Biochemist: The target is the minor capsid protein, with this sequence: MAGQLDTVLKNVAKQVVSQLGNALDSSIIYTRKGISSYDTDSGEYITIDTTYEIKVPIEFVQSSEESGFQENIARLYITPDLIGDSQPLLQDEITLTFSGSTRGAKITDIRTLKGAQEYLFRIDVIF

The starting design is an 87-residue minibinder: GLSPEERRELLEEAERGIKKDGSYRAKLFFLEVLMEFFEIFRGSGNPDVVRFLEALARIVEEALREAPPPSPEDEREFEEIRRRLRA

Modelled complex:
Amino acid sequence: MAGQLDTVLKNVAKQVVSQLGNALDSSIIYTRKGISSYDTDSGEYITIDTTYEIKVPIEFVQSSEESGFQENIARLYITPDLIGDSQPLLQDEITLTFSGSTRGAKITDIRTLKGAQEYLFRIDVIF
Amino acid sequence: GLSPEERRELLEEAERGIKKDGSYRAKLFFLEVLMEFFEIFRGSGNPDVVRFLEALARIVEEALREAPPPSPEDEREFEEIRRRLRA
Repeated sequence: MAGQLDTVLKNVAKQVVSQLGNALDSSIIYTRKGISSYDTDSGEYITIDTTYEIKVPIEFVQSSEESGFQENIARLYITPDLIGDSQPLLQDEITLTFSGSTRGAKITDIRTLKGAQEYLFRIDVIF
Repeated sequence: GLSPEERRELLEEAERGIKKDGSYRAKLFFLEVLMEFFEIFRGSGNPDVVRFLEALARIVEEALREAPPPSPEDEREFEEIRRRLRA
């Protein structure tokens, strides 16, 4: 019943993420590792991963250390619909695509912005 | 990016939603989300996105100012967000 403004917030988050991802022409490959399952035909355990290739803004977090950059840190902003209406997990894998390069990245932090619904995930990665 | 027409439509939709949905808590989360995007914007230098989010924030902030906060915790949260928006 009290969900109309909540729906607008979700739509605004989706539009802002999409607008920034398109404007920056930045994207990631988000991979959810599958759970091992027994395949009765082969008699083996198999794993099927789910991948999402999505355009999202990537914020490169600069260290202000005078000795130079010790770690490459990036901050990503992802709406739930971009990863199948699921929540990110620390074991999920991310590949960053920027400036014609691709780099594997590891999730180090996940923050969820929510009200009645989840609106936005802020994901920090090292690469 | 968003066309001017799409931005205008979202602003009108937000205003209608505020009039129909009086939830103080939802409006606070809207501003919190906008604060995160302001942090991104300042680094990008995209004036059209900045102006769009400023217009959205203004609409919600005015609505919050017109209603008494439901609790002291909500009041402190609103004042903190306002302080961050001005920085």

Structural biologist: Every structure and every shift in binding we discuss is computed, not measured.

Biochemist: So if I introduce I18V + D21N + K27S into the binder, does binding go down?

Structural biologist: Yes, it's predicted to drop. The changes sit in helix 1, the following loop and helix 2. Neither this mutant nor the starting design has a reliable placement on the target, so contacts can't explain the loss. The starting design remains the current lead.

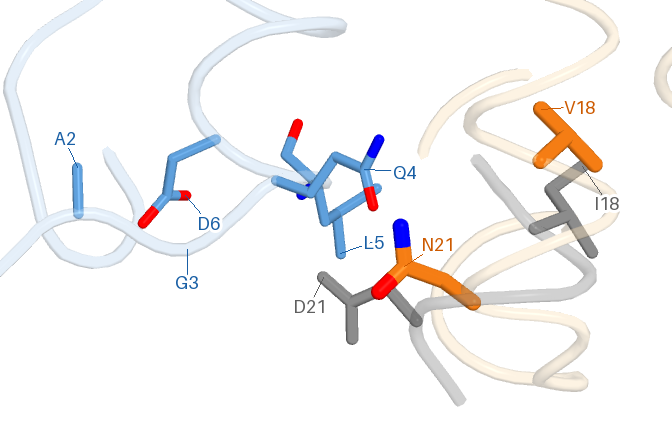
Binder changes D21N and I18V near target Q4, L5 and D6, with old side chains gray, new ones orange and target residues blue. These views use one predicted model apiece and draw its polar contacts as dashes; only those that persist from model to model count as bonds in the text.

Biochemist: Would E39R be a gain or a loss for binding?

Structural biologist: Neither one, by the prediction. It reverses a charge on helix 2, but how the binder docks is still uncertain. We keep E39.

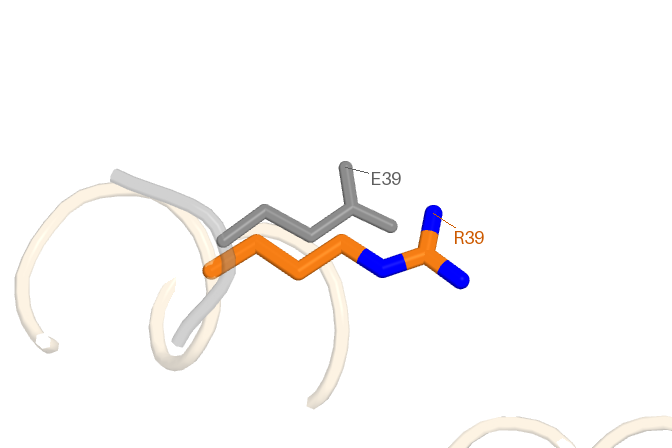
Binder change E39R, with no target residue close enough to draw.

Biochemist: Before I put L2Q + A14R + K20N on the order sheet, does it hurt binding?

Structural biologist: Yes, predicted binding suffers. A leucine near the N terminus becomes polar, while helix 1 gains one positive charge and loses another. Without a trustworthy complex or separate mutants, I can't assign blame.

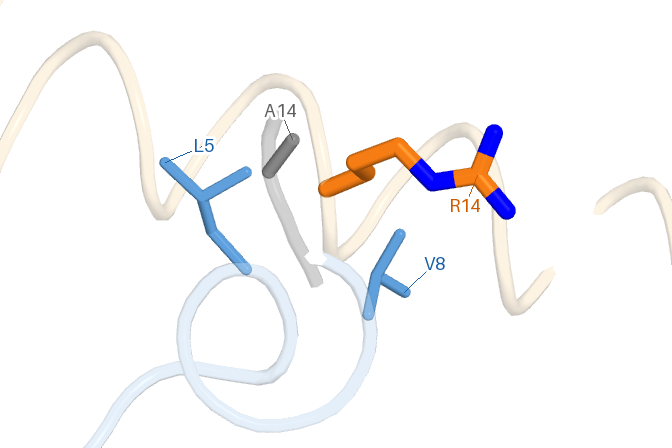
Binder change A14R near target L5 and V8, with the old binder laid onto the new pose.

Biochemist: What's E13Q likely to do to binding?

Structural biologist: Likely nothing. Glutamine removes a charge from helix 1 at nearly the same size, and the docking stays unresolved. The current lead is unchanged.

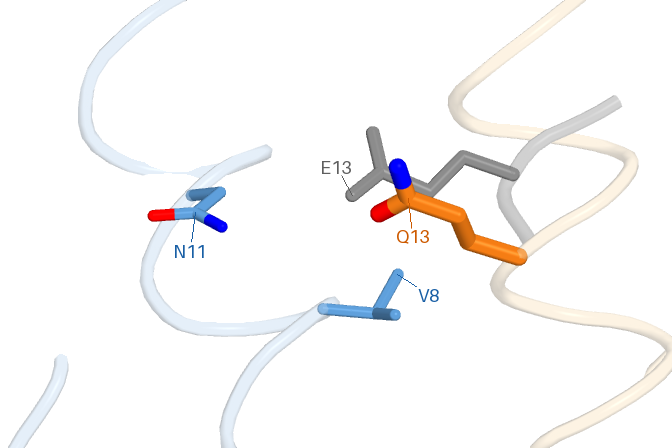
Binder change E13Q near target V8 and N11.

Biochemist: If I introduce K20P, does binding go down?

Structural biologist: Yes, it's expected to fall. Proline lacks a backbone amide hydrogen and may disturb the end of helix 1, though I have no dependable contacts to reason from. K20 stays.

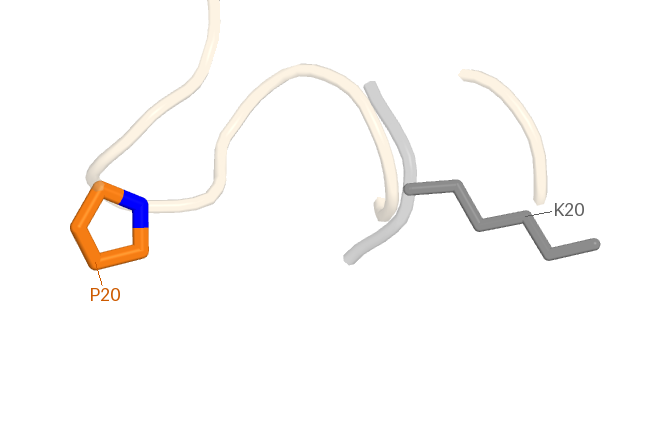
Binder change K20P, with the old binder laid onto the new pose and no target residue in range.

Biochemist: Would E6L be a gain or a loss?

Structural biologist: A predicted gain. The binder now takes a well-defined position, with L6 on helix 1 resting against target Q15. A nonpolar side chain may suit the methylene groups of that glutamine better than a charged one does. This mutant becomes the current lead.

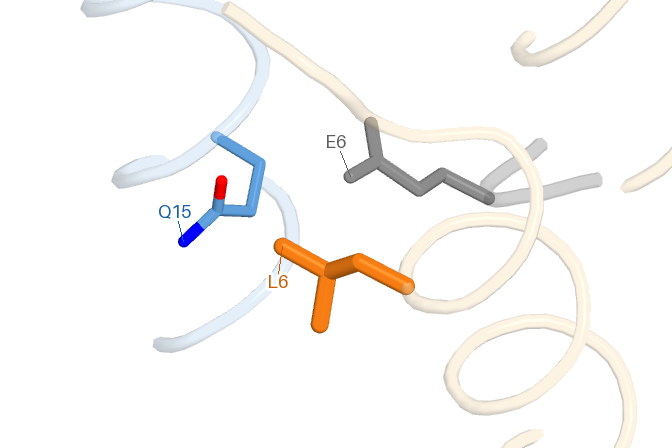
Binder change E6L beside target Q15.

Biochemist: Before I order F52Y on top of that, tell me: does it hurt binding?

Structural biologist: Yes, modelled binding suffers. In the current lead, F52 on helix 3 lies against target V12, and with tyrosine the docking becomes uncertain. The added hydroxyl may be hard to accommodate on a nonpolar surface.

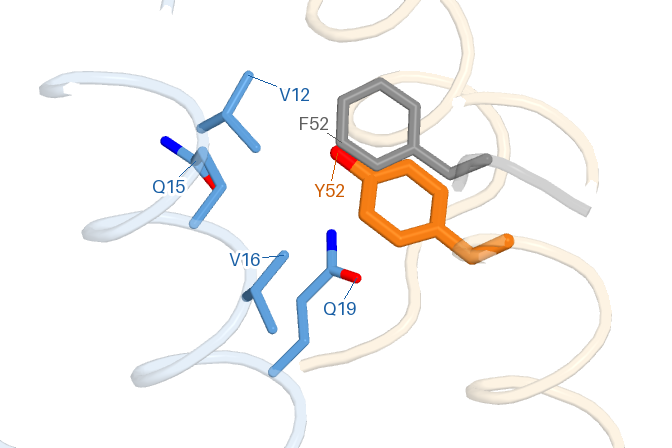
Binder change F52Y near target V12, Q15, V16 and Q19.

Biochemist: And what's F52H likely to do?

Structural biologist: Likely diminish binding. Histidine replaces the phenyl ring on target V12 with a smaller, more polar one, and again no convincing complex is predicted. Both substitutions suggest that this spot disfavors polarity, so we keep F52.

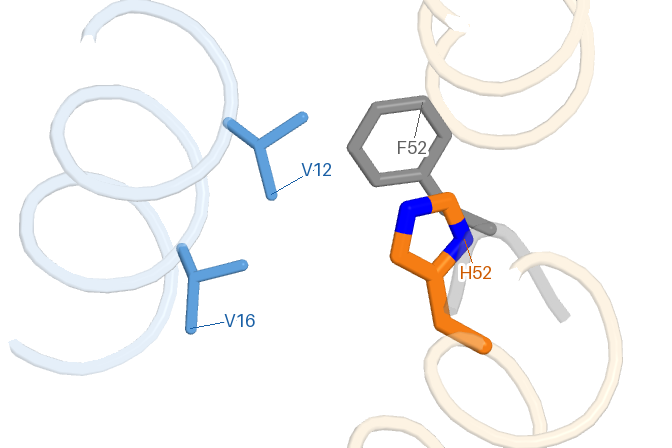
Binder change F52H near target V12 and V16.

Biochemist: So if I introduce L6V, does binding go down?

Structural biologist: No, predicted binding goes up a lot. V6 touches target Q15 just as leucine does, but helix 2 gains contacts: binder L34 with target L9, and binder F41 with target V17. Perhaps the shorter side chain keeps the nonpolar contact while letting the helices settle more snugly. This is now the current lead.

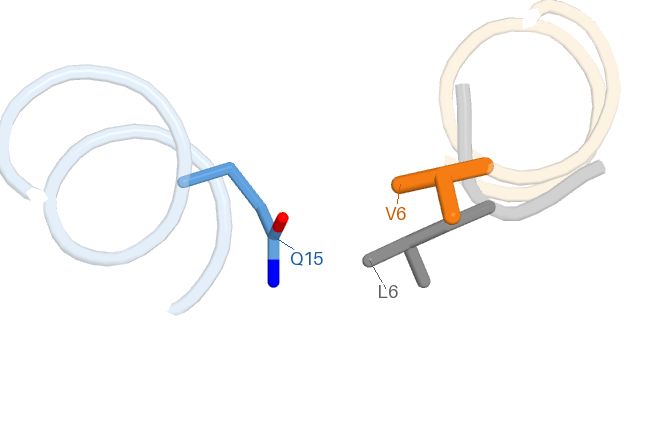
Binder change L6V beside target Q15.

Biochemist: Would I18L + A26D + F37M be a gain or a loss?

Structural biologist: A computed gain. On helix 1, L18 sits against target L5, which isoleucine only grazes. On helix 2, D26 keeps alanine's contact with target M1, while M37 retains target V12, A13 and L113 but gives up L120. Elsewhere, binder F52 picks up target V16, and binder F41 loses target V17.

Leucine's different branching and methionine's flexibility may improve the hydrophobic fit, but no single change can take the credit. All three go into the current lead.

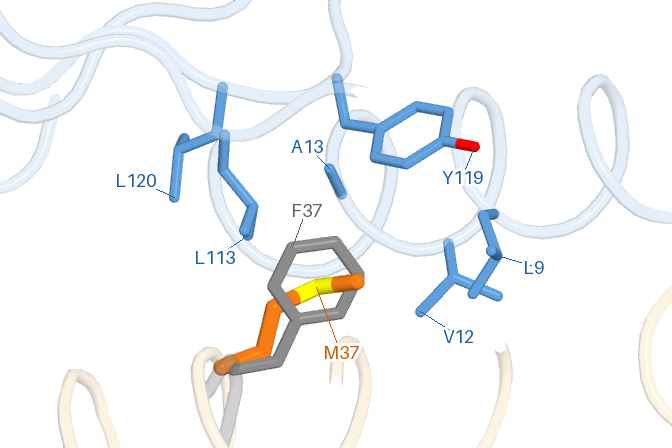
Binder change F37M among target L9, V12, A13, L113, Y119 and L120.

Biochemist: Before I put I40E + V49M + L53A on the order sheet, does it hurt binding?

Structural biologist: Yes, predicted binding suffers badly. In the current lead, I40 on helix 2 meets target Y77. On helix 3, V49 nestles against target V16, Q19 and L20, and binder L53 brushes target V12 and V16. The mutant has no reliable placement. Added charge, a longer side chain and lost bulk could each contribute.

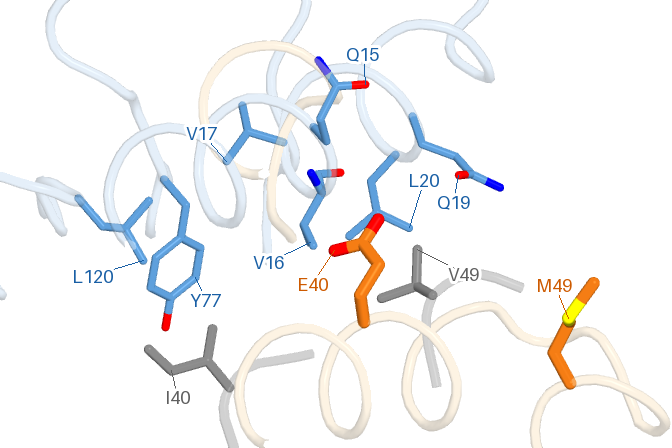
Binder changes V49M and I40E near target V16, Q19, L20 and Y77, with the mutant laid onto the earlier pose.

Biochemist: What's F41Y likely to do to binding?

Structural biologist: Likely diminish it sharply. F41 on helix 2 contacts target V16, L20, Y77 and L120, bridging the target's helical and strand surfaces. With tyrosine, the predicted docking is no longer dependable. I infer that this hydrophobic patch offers a hydroxyl either too little room or no hydrogen-bond partner.

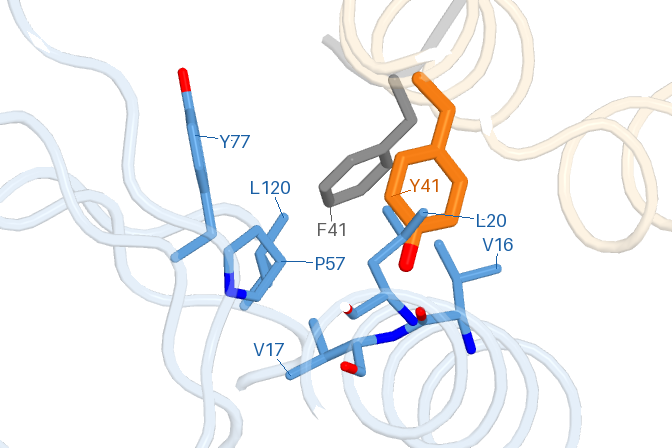
Binder change F41Y near target V16, L20, Y77 and L120, with the mutant laid onto the earlier pose.

Biochemist: If I introduce V6L + D48I + V49M, does binding go down?

Structural biologist: Yes, it drops steeply in the prediction, and the binder's position becomes unclear. V6L undoes the favorable change beside target Q15. On helix 3, D48 only skims target Q19, whereas binder V49 is well engaged. The return to leucine is a plausible contributor, but this mutant doesn't separate the three effects.

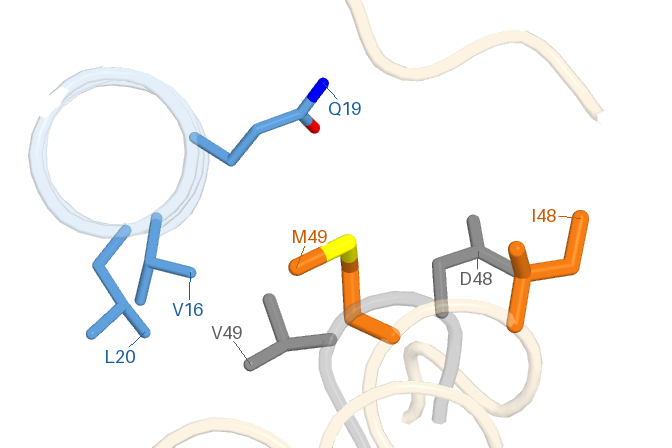
Binder changes V49M and D48I near target V16, Q19 and L20.

Biochemist: Would V49M alone be a gain or a loss?

Structural biologist: A large predicted loss. Methionine keeps target Q19 but loses V16 and L20, and the binder shifts. Binder F29 leaves target G115 for R111 and L113, and binder F30 also reaches target L113. Binder V6 and D26 lose target Q15 and M1, respectively.

Compact valine seems to fit where a longer chain cannot. This change is damaging by itself, so it could account for much of the loss in both combinations containing it.

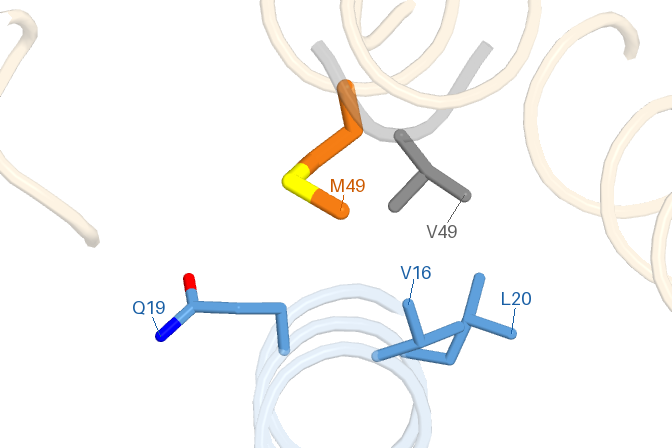
Binder change V49M near target V16, Q19 and L20.

Biochemist: Before I order N46K, tell me: does it hurt binding?

Structural biologist: Yes, computed binding suffers greatly. N46, in the loop between helices 2 and 3, leans on target L20, while lysine finds no consistent contact. Binder S44 also loses target L20, and binder D26 loses target M1. Asparagine may support a loop shape that the long, charged lysine doesn't.

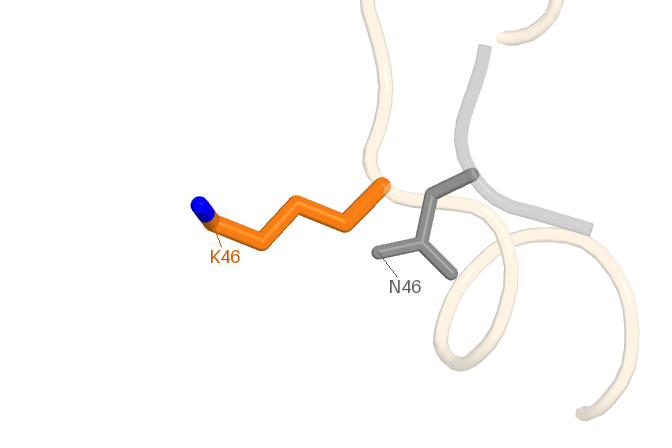
Binder change N46K, with the old binder laid onto the new pose and no target residue near enough to show.

Biochemist: What's I40E likely to do on its own?

Structural biologist: Likely diminish binding a great deal. Yet the modelled glutamate still touches target Y77, adds a hydrogen bond to it and forms a salt bridge with target R122. Meanwhile, binder L10 trades target N11 for Q15, and binder S44 loses target L20.

Those contacts don't readily explain so large a loss. Possibly the new polar bonds fail to repay the cost of stripping water from a carboxylate. We keep I40.

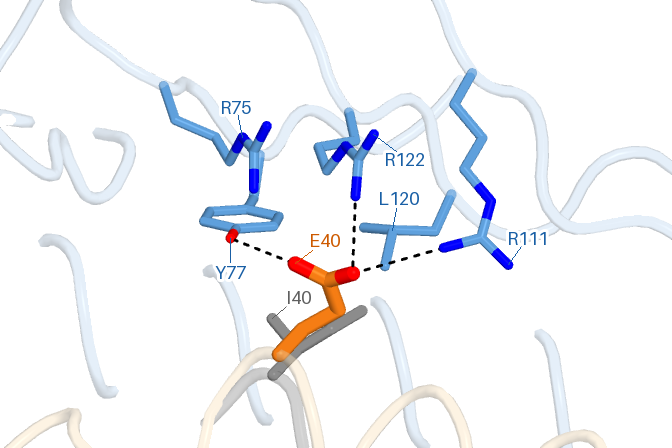
Binder change I40E near target R75, Y77, R111, L120 and R122.

Biochemist: So if I introduce G17A + D21E + V49M, does binding go down?

Structural biologist: Yes, it's predicted to plunge, and no clear docking emerges. In the current lead, G17 on helix 1 lightly touches target Q4 and L5, and binder D21 in the next loop has no stable target partner. V49M is the obvious suspect, given its effect alone, but that doesn't clear the other changes.

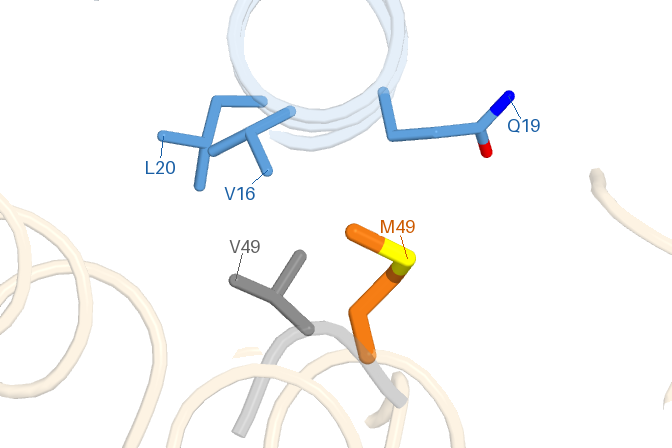
Binder change V49M beside target V16, Q19 and L20.

Biochemist: Would D21E by itself be a gain or a loss?

Structural biologist: A large computed loss. The longer glutamate reaches target L5, and binder E13 gains target V8. However, binder L10, E36 and F41 lose target N11, L113 and Y77, respectively. One extra methylene may alter the loop or nudge the binder enough to loosen distant packing, so D21 stays.

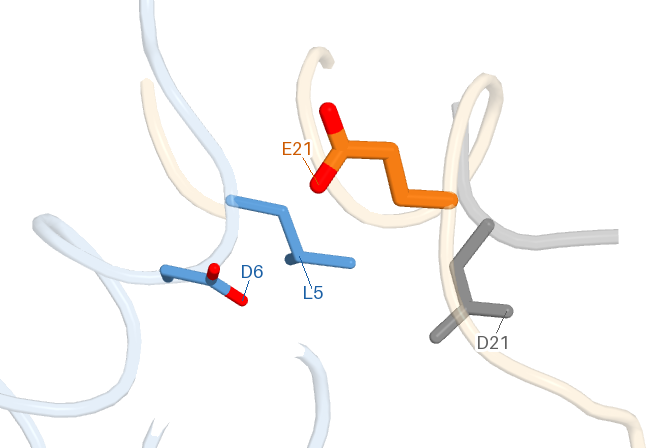
Binder change D21E near target L5 and D6, with the old binder laid onto the new pose.

Biochemist: Before I put L56A on the order sheet, does it hurt binding?

Structural biologist: Yes, predicted binding suffers heavily. L56 on helix 3 rests on target V12, whereas alanine makes no lasting contact. Binder L10 loses target V12 too, and binder D26 loses target M1. Trimming the leucine probably leaves a gap in the hydrophobic cluster around that valine.

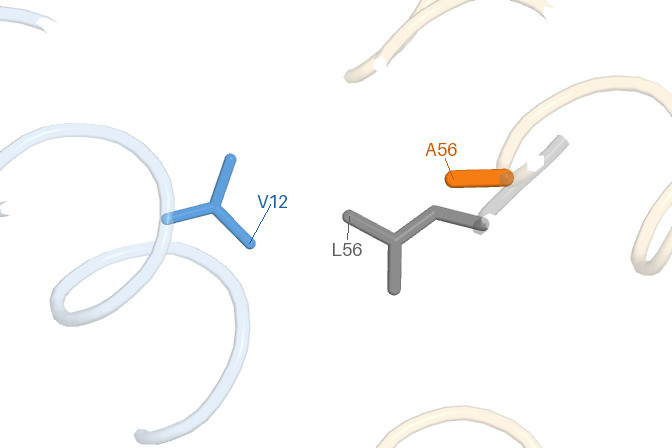
Binder change L56A beside target V12.

Biochemist: Which design comes out best overall?

Structural biologist: The current lead, carrying E6V + I18L + A26D + F37M. It is predicted to bind far better than the starting design, with a confidently modelled interface. Its sequence is: GLSPEVRRELLEEAERGLKKDGSYRDKLFFLEVLMEMFEIFRGSGNPDVVRFLEALARIVEEALREAPPPSPEDEREFEEIRRRLRA

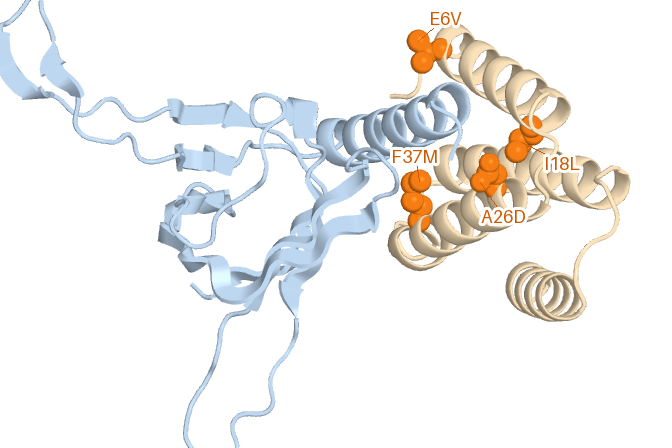
The whole final complex, with the target pale blue, the binder pale orange and side chains that differ from the start as orange spheres.

Biochemist: So what does this target want from a binder?

Structural biologist: The predictions favor closely fitted hydrophobic side chains along the target's helical stripe of L5, L9, V12, V16 and L20. Binder helix 2 supplies F30, V33, L34, M37, I40 and F41, covering that stripe and extending to target Y77, L113, Y119 and L120 on the strands. Binder V6, L10 and L18 add contacts from helix 1, and V49, F52 and L56 from helix 3.

On the binder, they favor compact valines at 6 and 49, phenylalanines at 41 and 52, nonpolar isoleucine at 40 and leucine's reach at 56. L18, D26 and M37 are supported only as a set. The loops fare better with the short, polar D21 and N46 than with the longer replacements tried.

They argue against polar groups on those aromatic rings, extra length at 49, trimming at 56 and a negative charge at 40, even one that forms a salt bridge. In these models, a new local contact is worth little when packing elsewhere gives way.